# Mutations at the interface of a nanobody with the oxidoreductase YkuV

The target was the thiol-disulfide oxidoreductase YkuV from Solibacillus. Its site combined a stretch of β-strand, neighbouring aromatic side chains and several lysines and arginines.

Target sequence: MPSLSGATRILNRKNTYEESAKATLVYFWSMSCSECAQSIKNLKELERIFGDRLTVHAIHMPREKEDYSETLVKEKIKQLDIIYPVYLDNELKISDRFGNKFVPAFYIFDQQQQLRFFKAGYFALKLLQQKIERII

Starting nanobody (VHH) sequence: QVQLQESGGGLVQAGGSLRLSCAASERTFSLYLMGWYRQAPGKEREFVATIATGVLTYYADSVKGRFTISRDNAKNTVYLQMNSLKPEDTAVYYCAAGVTAGDNDADYWGQGTQVTVSS

Predicted starting complex, target first:
């Protein structure tokens, strides 16, 4: 799994990450992406379903001028009731390490941090849940 | 519709090398995890390798260190470089999209290309 270092800011930062997590989901989104809003709700449900077995990292990848505003992203996080960690990638360091070009995009890593699944574009909650279940 | 076209199969002596290619549409190549599977006669299809975004790869243990998956984004093509080939690598090799790495299932499949490794 590529490093998640170099975020401009980390919001909703957890004090500890679960060492026994069976899978890690890295999700790329932007507040200007209308398709991303449903995926954000889906990630909350996945955390409810899998608990400590799943770690979620949400990478905010700016696409428009407004996407660079920490204030506006914080307002969007509050509006969507996002409680999982959000990494502001205003310098695109995380995005470039992943080679990520699209939002929404989903990367699923196993416990050995090996990439097991990738999809760009919308992806339904049930299908995403099924992919995670095959890894855990 | 997702269409995958494999090429580059053939007959090769043990210890030799072969490079497989899989051409895909730009949309498929951009949106899906791409990979390779193989099926030997009388056996179940098994996972070989997968690649996302050019640097994110995963390999089956049986091919790790011998096979290299790569991609050319300009040509929408995925490659499988197979080195140090063994008779047990003899199989039909399938390109796939919508792969779950390490699983014997994918969403879309190519027609396959035969690789035969002689002793």
């Amino acid at each position: 799994m590529p490093s998640l270092s170099g975020a401009t800011r980390i919001l909703n930062r957890k004090n500890t990450y679960e060492e026994s997590a069976k899978a890690t989901l890295v999700y790329f989104w932007s507040m200007s992406c209308s398709e991303c809003a449903q995926s954000i709700k889906n990630l909350k449900e996945l955390e409810r379903i899998f608990g400590d077995r799943l770690t979620v990292h949400a990478i905010h990848m700016p696409r428009e001028k407004e996407d660079y505003s920490e204030t506006l992203v914080k307002e969007k996080i509050k509006q969507l009731d996002i409680i999982y960690p959000v990494y502001l990638d205003n310098e695109l360091k995380i995005s470039d390490r992943f080679g990520n070009k699209f939002v929404p995009a989903f990367y699923i890593f196993d416990q050995q941090q090996q990439l097991r699944f990738f999809k760009a574009g919308y992806f339904a909650l049930k299908l995403l849940q099924q992919k995670i279940e095959r890894i855990i | 519709q997702v269409q995958l076209q494999e090429s580059g199969g053939g007959l090769v002596q043990a210890g030799g090398s072969l490079r497989l290619s899989c051409a895909a549409s730009e949309r498929t190549f951009s949106l899906y995890l791409m990979g390779w599977y193989r099926q030997a006669p009388g056996k179940e299809r098994e996972f070989v390798a997968t690649i996302a975004t050019g640097v994110l790869t995963y390999y089956a243990d049986s091919v790790k260190g011998r096979f290299t998956i790569s991609r050319d984004n300009a040509k929408n093509t995925v490659y499988l470089q197979m080195n140090s080939l063994k008779p047990e690598d003899t199989a039909v090799y399938y390109c796939a999209a919508g792969v779950t790495a390490g699983d014997n299932d994918a969403d879309y499949w190519g027609q396959g290309t035969q690789v035969t490794v002689s002793s």

Residues are numbered sequentially along each chain, without an antibody numbering scheme. Initially, the nanobody's CDR1 loop lay along target residues Phe117 to Ala120, CDR2 reached Phe98, Tyr107 and Leu115, and CDR3 met Arg116, Lys131 and Arg134. All structures and outcomes were computed rather than measured, with each effect drawn from a comparison of predicted interfaces.

## L31E+Y58N

Binder Leu31, in CDR1, rested against target Ala120 and shared a backbone hydrogen bond with it, while Tyr58, in CDR2, contacted target Gln114. According to the prediction, L31E+Y58N bound better than the starting design, and both mutations were carried forward. Glu31 kept the Ala120 contacts and added a salt bridge to target Lys119, Asn58 only grazed Gln114, and binder Val55 reached target Phe98. The charge pair plausibly helped, although neither mutation was tested alone.

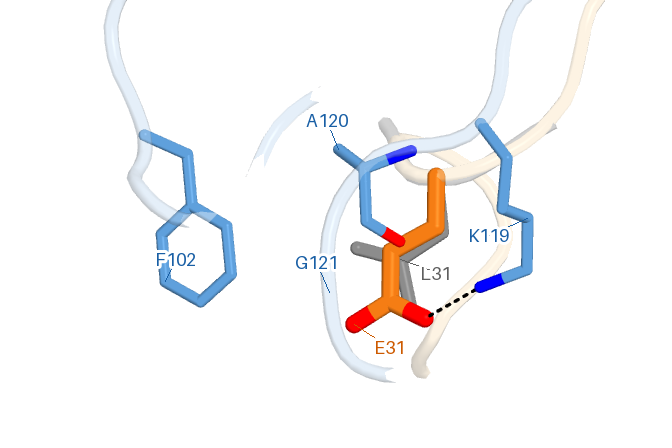
L31E, with the old side chain in gray, the new in orange, and target Phe102, Lys119 and Ala120 in blue. Only one of the repeated predictions is pictured each time, with dashes for its possible hydrogen bonds; the description keeps to bonds found in a majority of the models.

## E31N+N58R

This candidate replaced binder Glu31, the partner of target Lys119, and Asn58, beside target Gln114. Judged against the best design so far, the predicted effect was a reduction in binding. Asn31 retained the backbone bond but lost the salt bridge. Arg58 paired with target Asp110 and contacted Gln114, yet approached the like-charged Arg116. Either lost attraction or added repulsion could have been responsible.

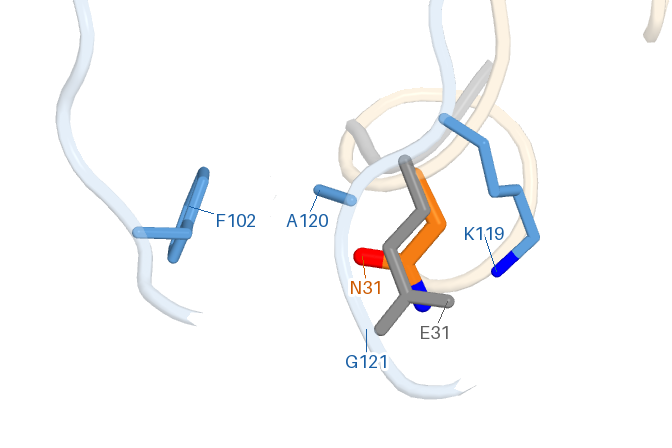
E31N beside target Lys119 and Ala120.

## E31L+T53S

Binder Glu31, paired with target Lys119, was mutated together with CDR2 Thr53, which hydrogen-bonded to the backbone of target Phe98 and touched Gly99. The candidate was modelled as probably a worse binder than the best design so far. Leu31 contacted target Phe102 and Ala120, while Ser53 hydrogen-bonded to Phe98, Gly99 and Tyr107. These contacts apparently did not repay the loss of the salt bridge, the threonine methyl group, or both.

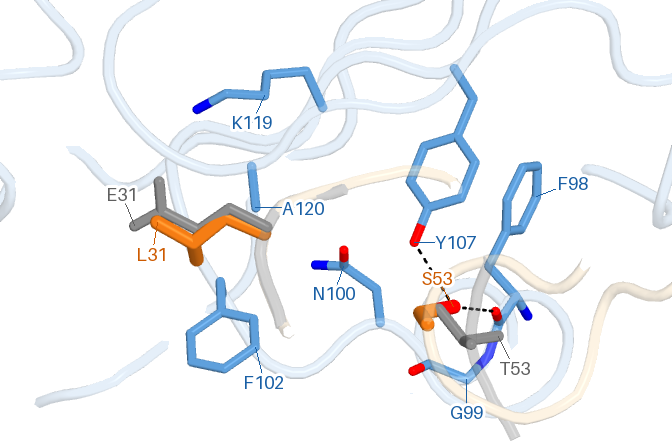
E31L+T53S with target Phe98, Gly99, Tyr107 and Lys119.

## A101E

Binder Ala101, in CDR3, lay against target Arg116 and hydrogen-bonded to it through its own backbone. Per the model, A101E probably impaired recognition relative to the best design so far. Glu101 preserved the hydrogen bonding but lost the packing and formed no salt bridge. A compact side chain seemed to suit this position better than a complementary charge.

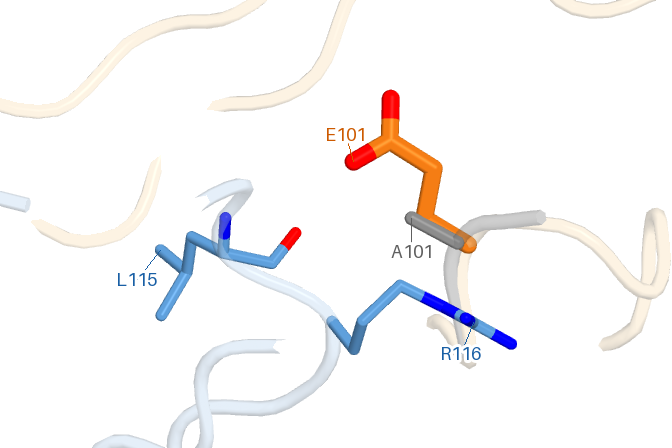
A101E beside target Leu115 and Arg116.

## L33M

Binder Leu33, in CDR1, contacted target Phe117 and Phe118, with a backbone hydrogen bond to the latter. The L33M variant was predicted to bind better than the best design so far, and it was retained. Met33 lacked that bond but spread across target Leu115, Arg116, Phe117 and Phe118. Its flexible, unbranched side chain probably followed the strand's surface more closely than leucine could.

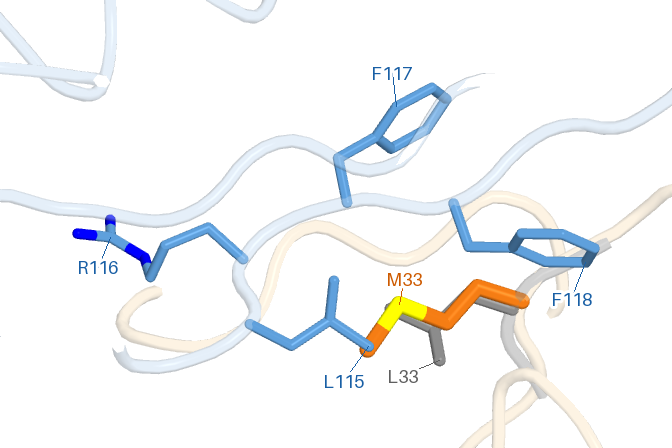
L33M along target Leu115 to Phe118.

## E31S+M33W

These mutations replaced binder Glu31, bridged to target Lys119, and Met33, lying along target Leu115 to Phe118. The computed effect on binding was a large reduction from the best design so far. The nanobody could not be placed reliably, leaving no new contacts to interpret. Tryptophan may have been too bulky, but the glutamate's charge had also been removed.

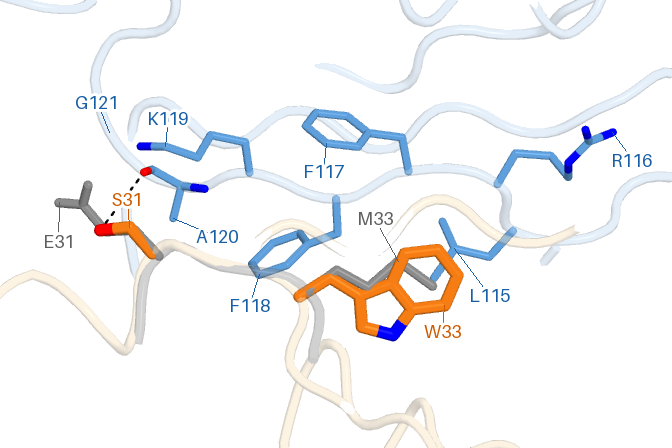
E31S+M33W along target Leu115 to Gly121.

## G102L

Binder Gly102, in CDR3, made only marginal contact with target Arg116. G102L was modelled as probably a neutral change from the best design so far, and it was not adopted. Leu102 contacted target Gln114 and Arg116, and binder Asn58 gained a hydrogen bond to the backbone of target Leu115. The added contacts brought no evident benefit, perhaps because leucine gains little beside polar side chains.

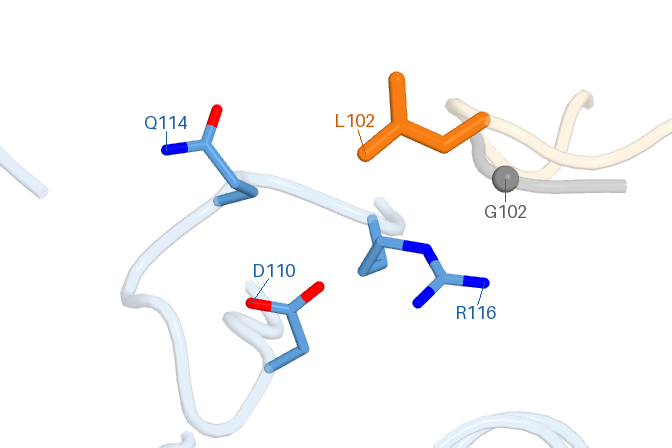
G102L near target Asp110, Gln114 and Arg116.

## M33D

Aspartate replaced binder Met33, whose target partners included Leu115, Phe117 and Phe118. Per the model, M33D probably impaired recognition severely compared with the best design so far. No dependable binding arrangement emerged. A short, charged side chain would presumably sacrifice hydrophobic contact and be costly to strip of water against this surface.

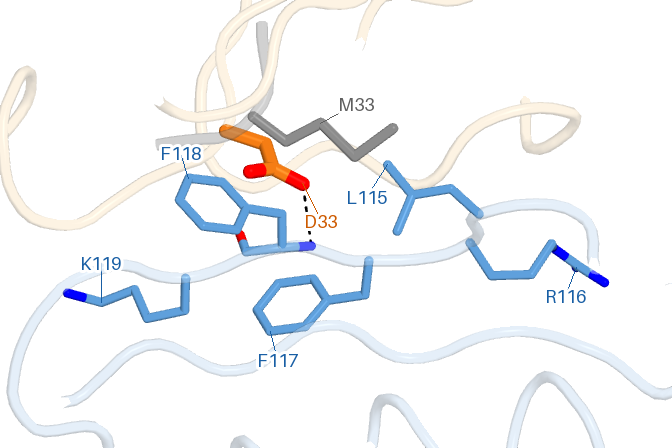
M33D along target Leu115 to Lys119.

## A52Y

The methyl group of binder Ala52, in CDR2, sat against target Phe118. According to the prediction, A52Y bound far worse than the best design so far. The complex was too uncertain for contacts to be assigned, but the likeliest explanation was a lack of room for an aromatic ring.

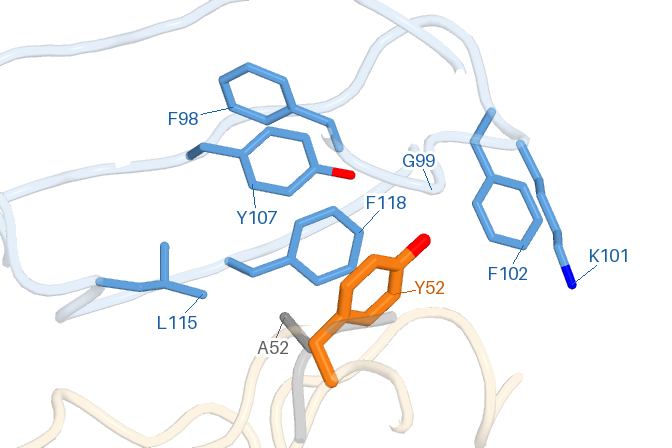
A52Y among target Phe98, Tyr107 and Phe118.

## E31R+T53G

This candidate altered binder Glu31, paired with target Lys119, and Thr53, then engaging target Phe98, Gly99, Tyr107 and Phe118. Against the best design so far, the predicted effect was a large loss of binding. Arg31 kept only the Ala120 contacts, Gly53 scarcely reached Phe98 and Gly99, and binder Asp107 lost its salt bridge to target Lys131. Charge reversal beside Lys119 and removal of the threonine side chain could both have contributed.

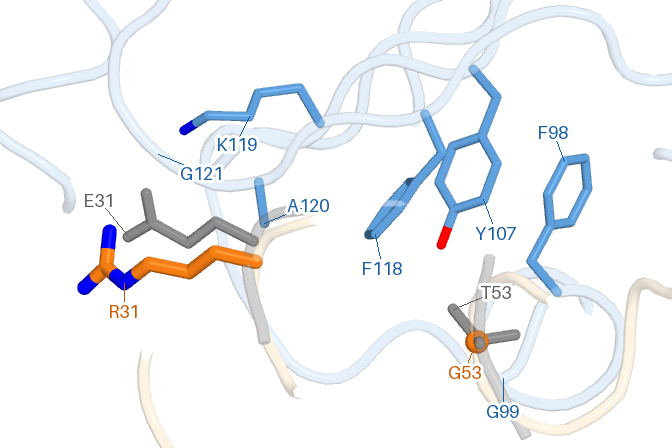
E31R+T53G with target Phe98, Gly99, Lys119 and Ala120.

## Y32A

Binder Tyr32, in CDR1, leaned on target Lys119. Y32A was predicted to be a probably weaker binder than the best design so far. Ala32 merely brushed target Phe118, and binder Asp105 lost its packing against target Arg134. The ring had likely provided a useful surface for the lysine's aliphatic stem.

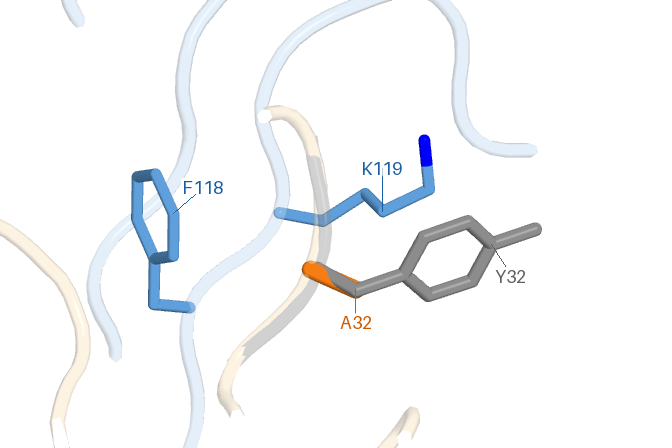
Y32A beside target Phe118 and Lys119.

## E31S+M33P

Serine replaced binder Glu31 opposite target Lys119, and proline replaced Met33 along target Leu115 to Phe118. Per the model, recognition probably fell far below that of the best design so far. No trustworthy placement was obtained. Proline may have distorted the CDR1 backbone, although its effect could not be separated from the loss of the glutamate.

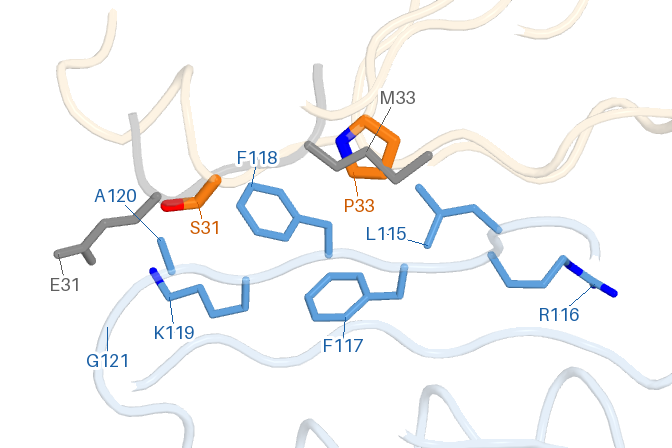
E31S+M33P along target Leu115 to Gly121.

## M33I

Binder Met33, spanning target Leu115 to Phe118, was exchanged for another hydrophobic residue, isoleucine. This variant was predicted to bind far worse than the best design so far, and its position on the target was unresolved. Because leucine had been accommodated, isoleucine's branching next to the backbone was a plausible cause.

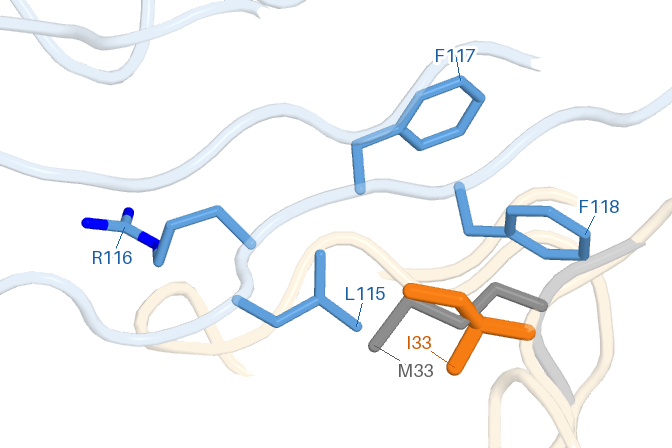
M33I along target Leu115 to Phe118.

## A52S

A52S added a hydroxyl group to binder Ala52, which abutted target Phe118. The modelled effect, judged against the best design so far, was a reduction in binding. Ser52 still met Phe118 and binder Val55 gained contact with target Gly99, but in CDR3, Asp105 lost packing against target Arg134 and Asp107 lost its salt bridge to target Lys131. A polar group may have suited the aromatic surroundings poorly, though local contacts did not explain the CDR3 losses.

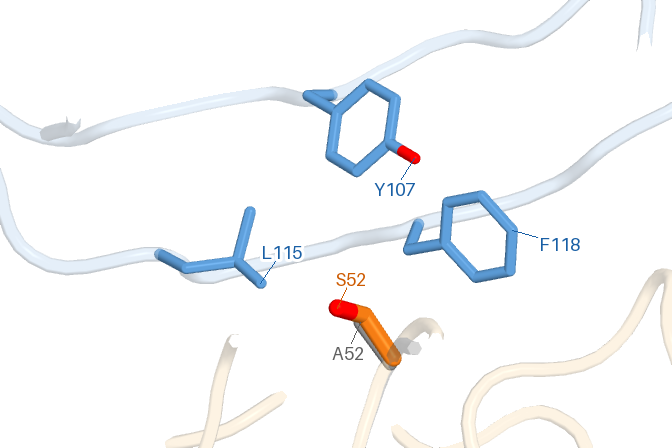
A52S near target Tyr107, Leu115 and Phe118.

## G54P

Binder Gly54, in CDR2, had no persistent contact with the target. G54P was modelled as probably a better binder than the best design so far, and it was carried forward. Pro54 made no lasting contact either, but binder Thr53 gained packing against target Phe98, while Met33 lost contact with target Arg116. Proline restricts backbone motion and may have held the loop in a favourable shape.

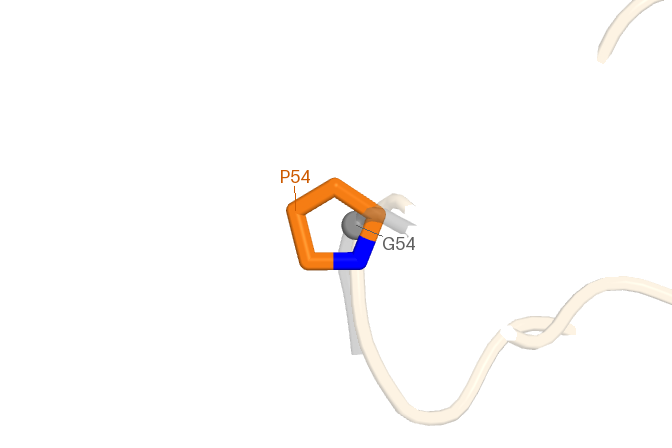
G54P, with no target residue near enough to be drawn.

## T53R+L56F

Binder Thr53 engaged target Phe98, Gly99 and Tyr107, while Leu56, also in CDR2, nestled among target Pro2, Phe98, Tyr107 and Leu115. Per the model, T53R+L56F probably caused a large loss of recognition relative to the best design so far. Phe56 kept the leucine's partners and added target Phe109, whereas Arg53 only hydrogen-bonded to the Gly99 backbone. Binder Val55 lost target Phe98, although CDR3 gained contacts with target Lys131 and Arg116. The lost threonine contacts suggested a poor fit for arginine, but crowding by phenylalanine could not be excluded.

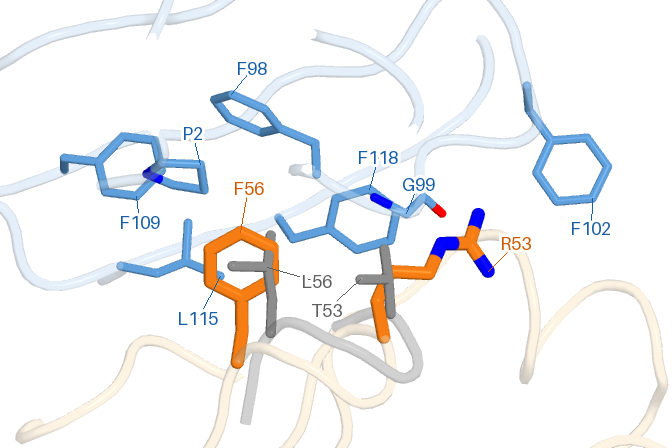
T53R+L56F among target Pro2, Phe98, Gly99, Phe109 and Leu115.

## L31E+L33M+G54P+Y58N

The best design overall combined L31E+L33M+G54P+Y58N. It was predicted to bind far better than the starting nanobody, with a confidently modelled interface.

Final sequence: QVQLQESGGGLVQAGGSLRLSCAASERTFSEYMMGWYRQAPGKEREFVATIATPVLTNYADSVKGRFTISRDNAKNTVYLQMNSLKPEDTAVYYCAAGVTAGDNDADYWGQGTQVTVSS

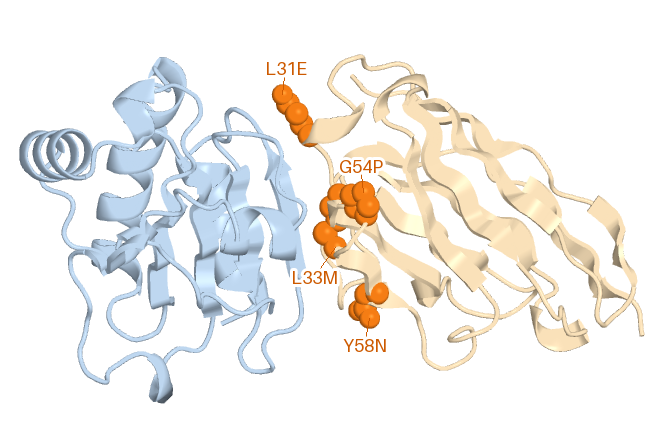
The final complex, with the target in pale blue, the binder in pale orange and the mutated side chains as orange spheres.

The predictions favoured a CDR1 fitted closely to the target strand. Binder position 33 did best with flexible, hydrophobic methionine against target Leu115, Phe117 and Phe118. Binder Tyr32 and Glu31 supplied an aromatic face and an opposite charge for target Lys119, although the evidence for glutamate came entirely from paired mutations.

In CDR2, the favoured residues were a small, nonpolar Ala52 against target Phe118, a Thr53 that both packed and hydrogen-bonded at target Phe98, and a rigid Pro54, with Val55 and Leu56 providing hydrophobic contact. In CDR3, compact Ala101 suited target Arg116, while binder Asp103, Asp105 and Asp107, which were never mutated, paired with the target's basic Arg116, Arg134 and Lys131.

The predictions argued against aspartate or isoleucine at binder position 33, added bulk or polarity at 52, truncation at 32 and glutamate at 101. Paired mutations also cast doubt on tryptophan or proline at 33 and on replacing Glu31 or Thr53. Overall, they favoured side chains matched to the local shape and charge over those that simply added contacts.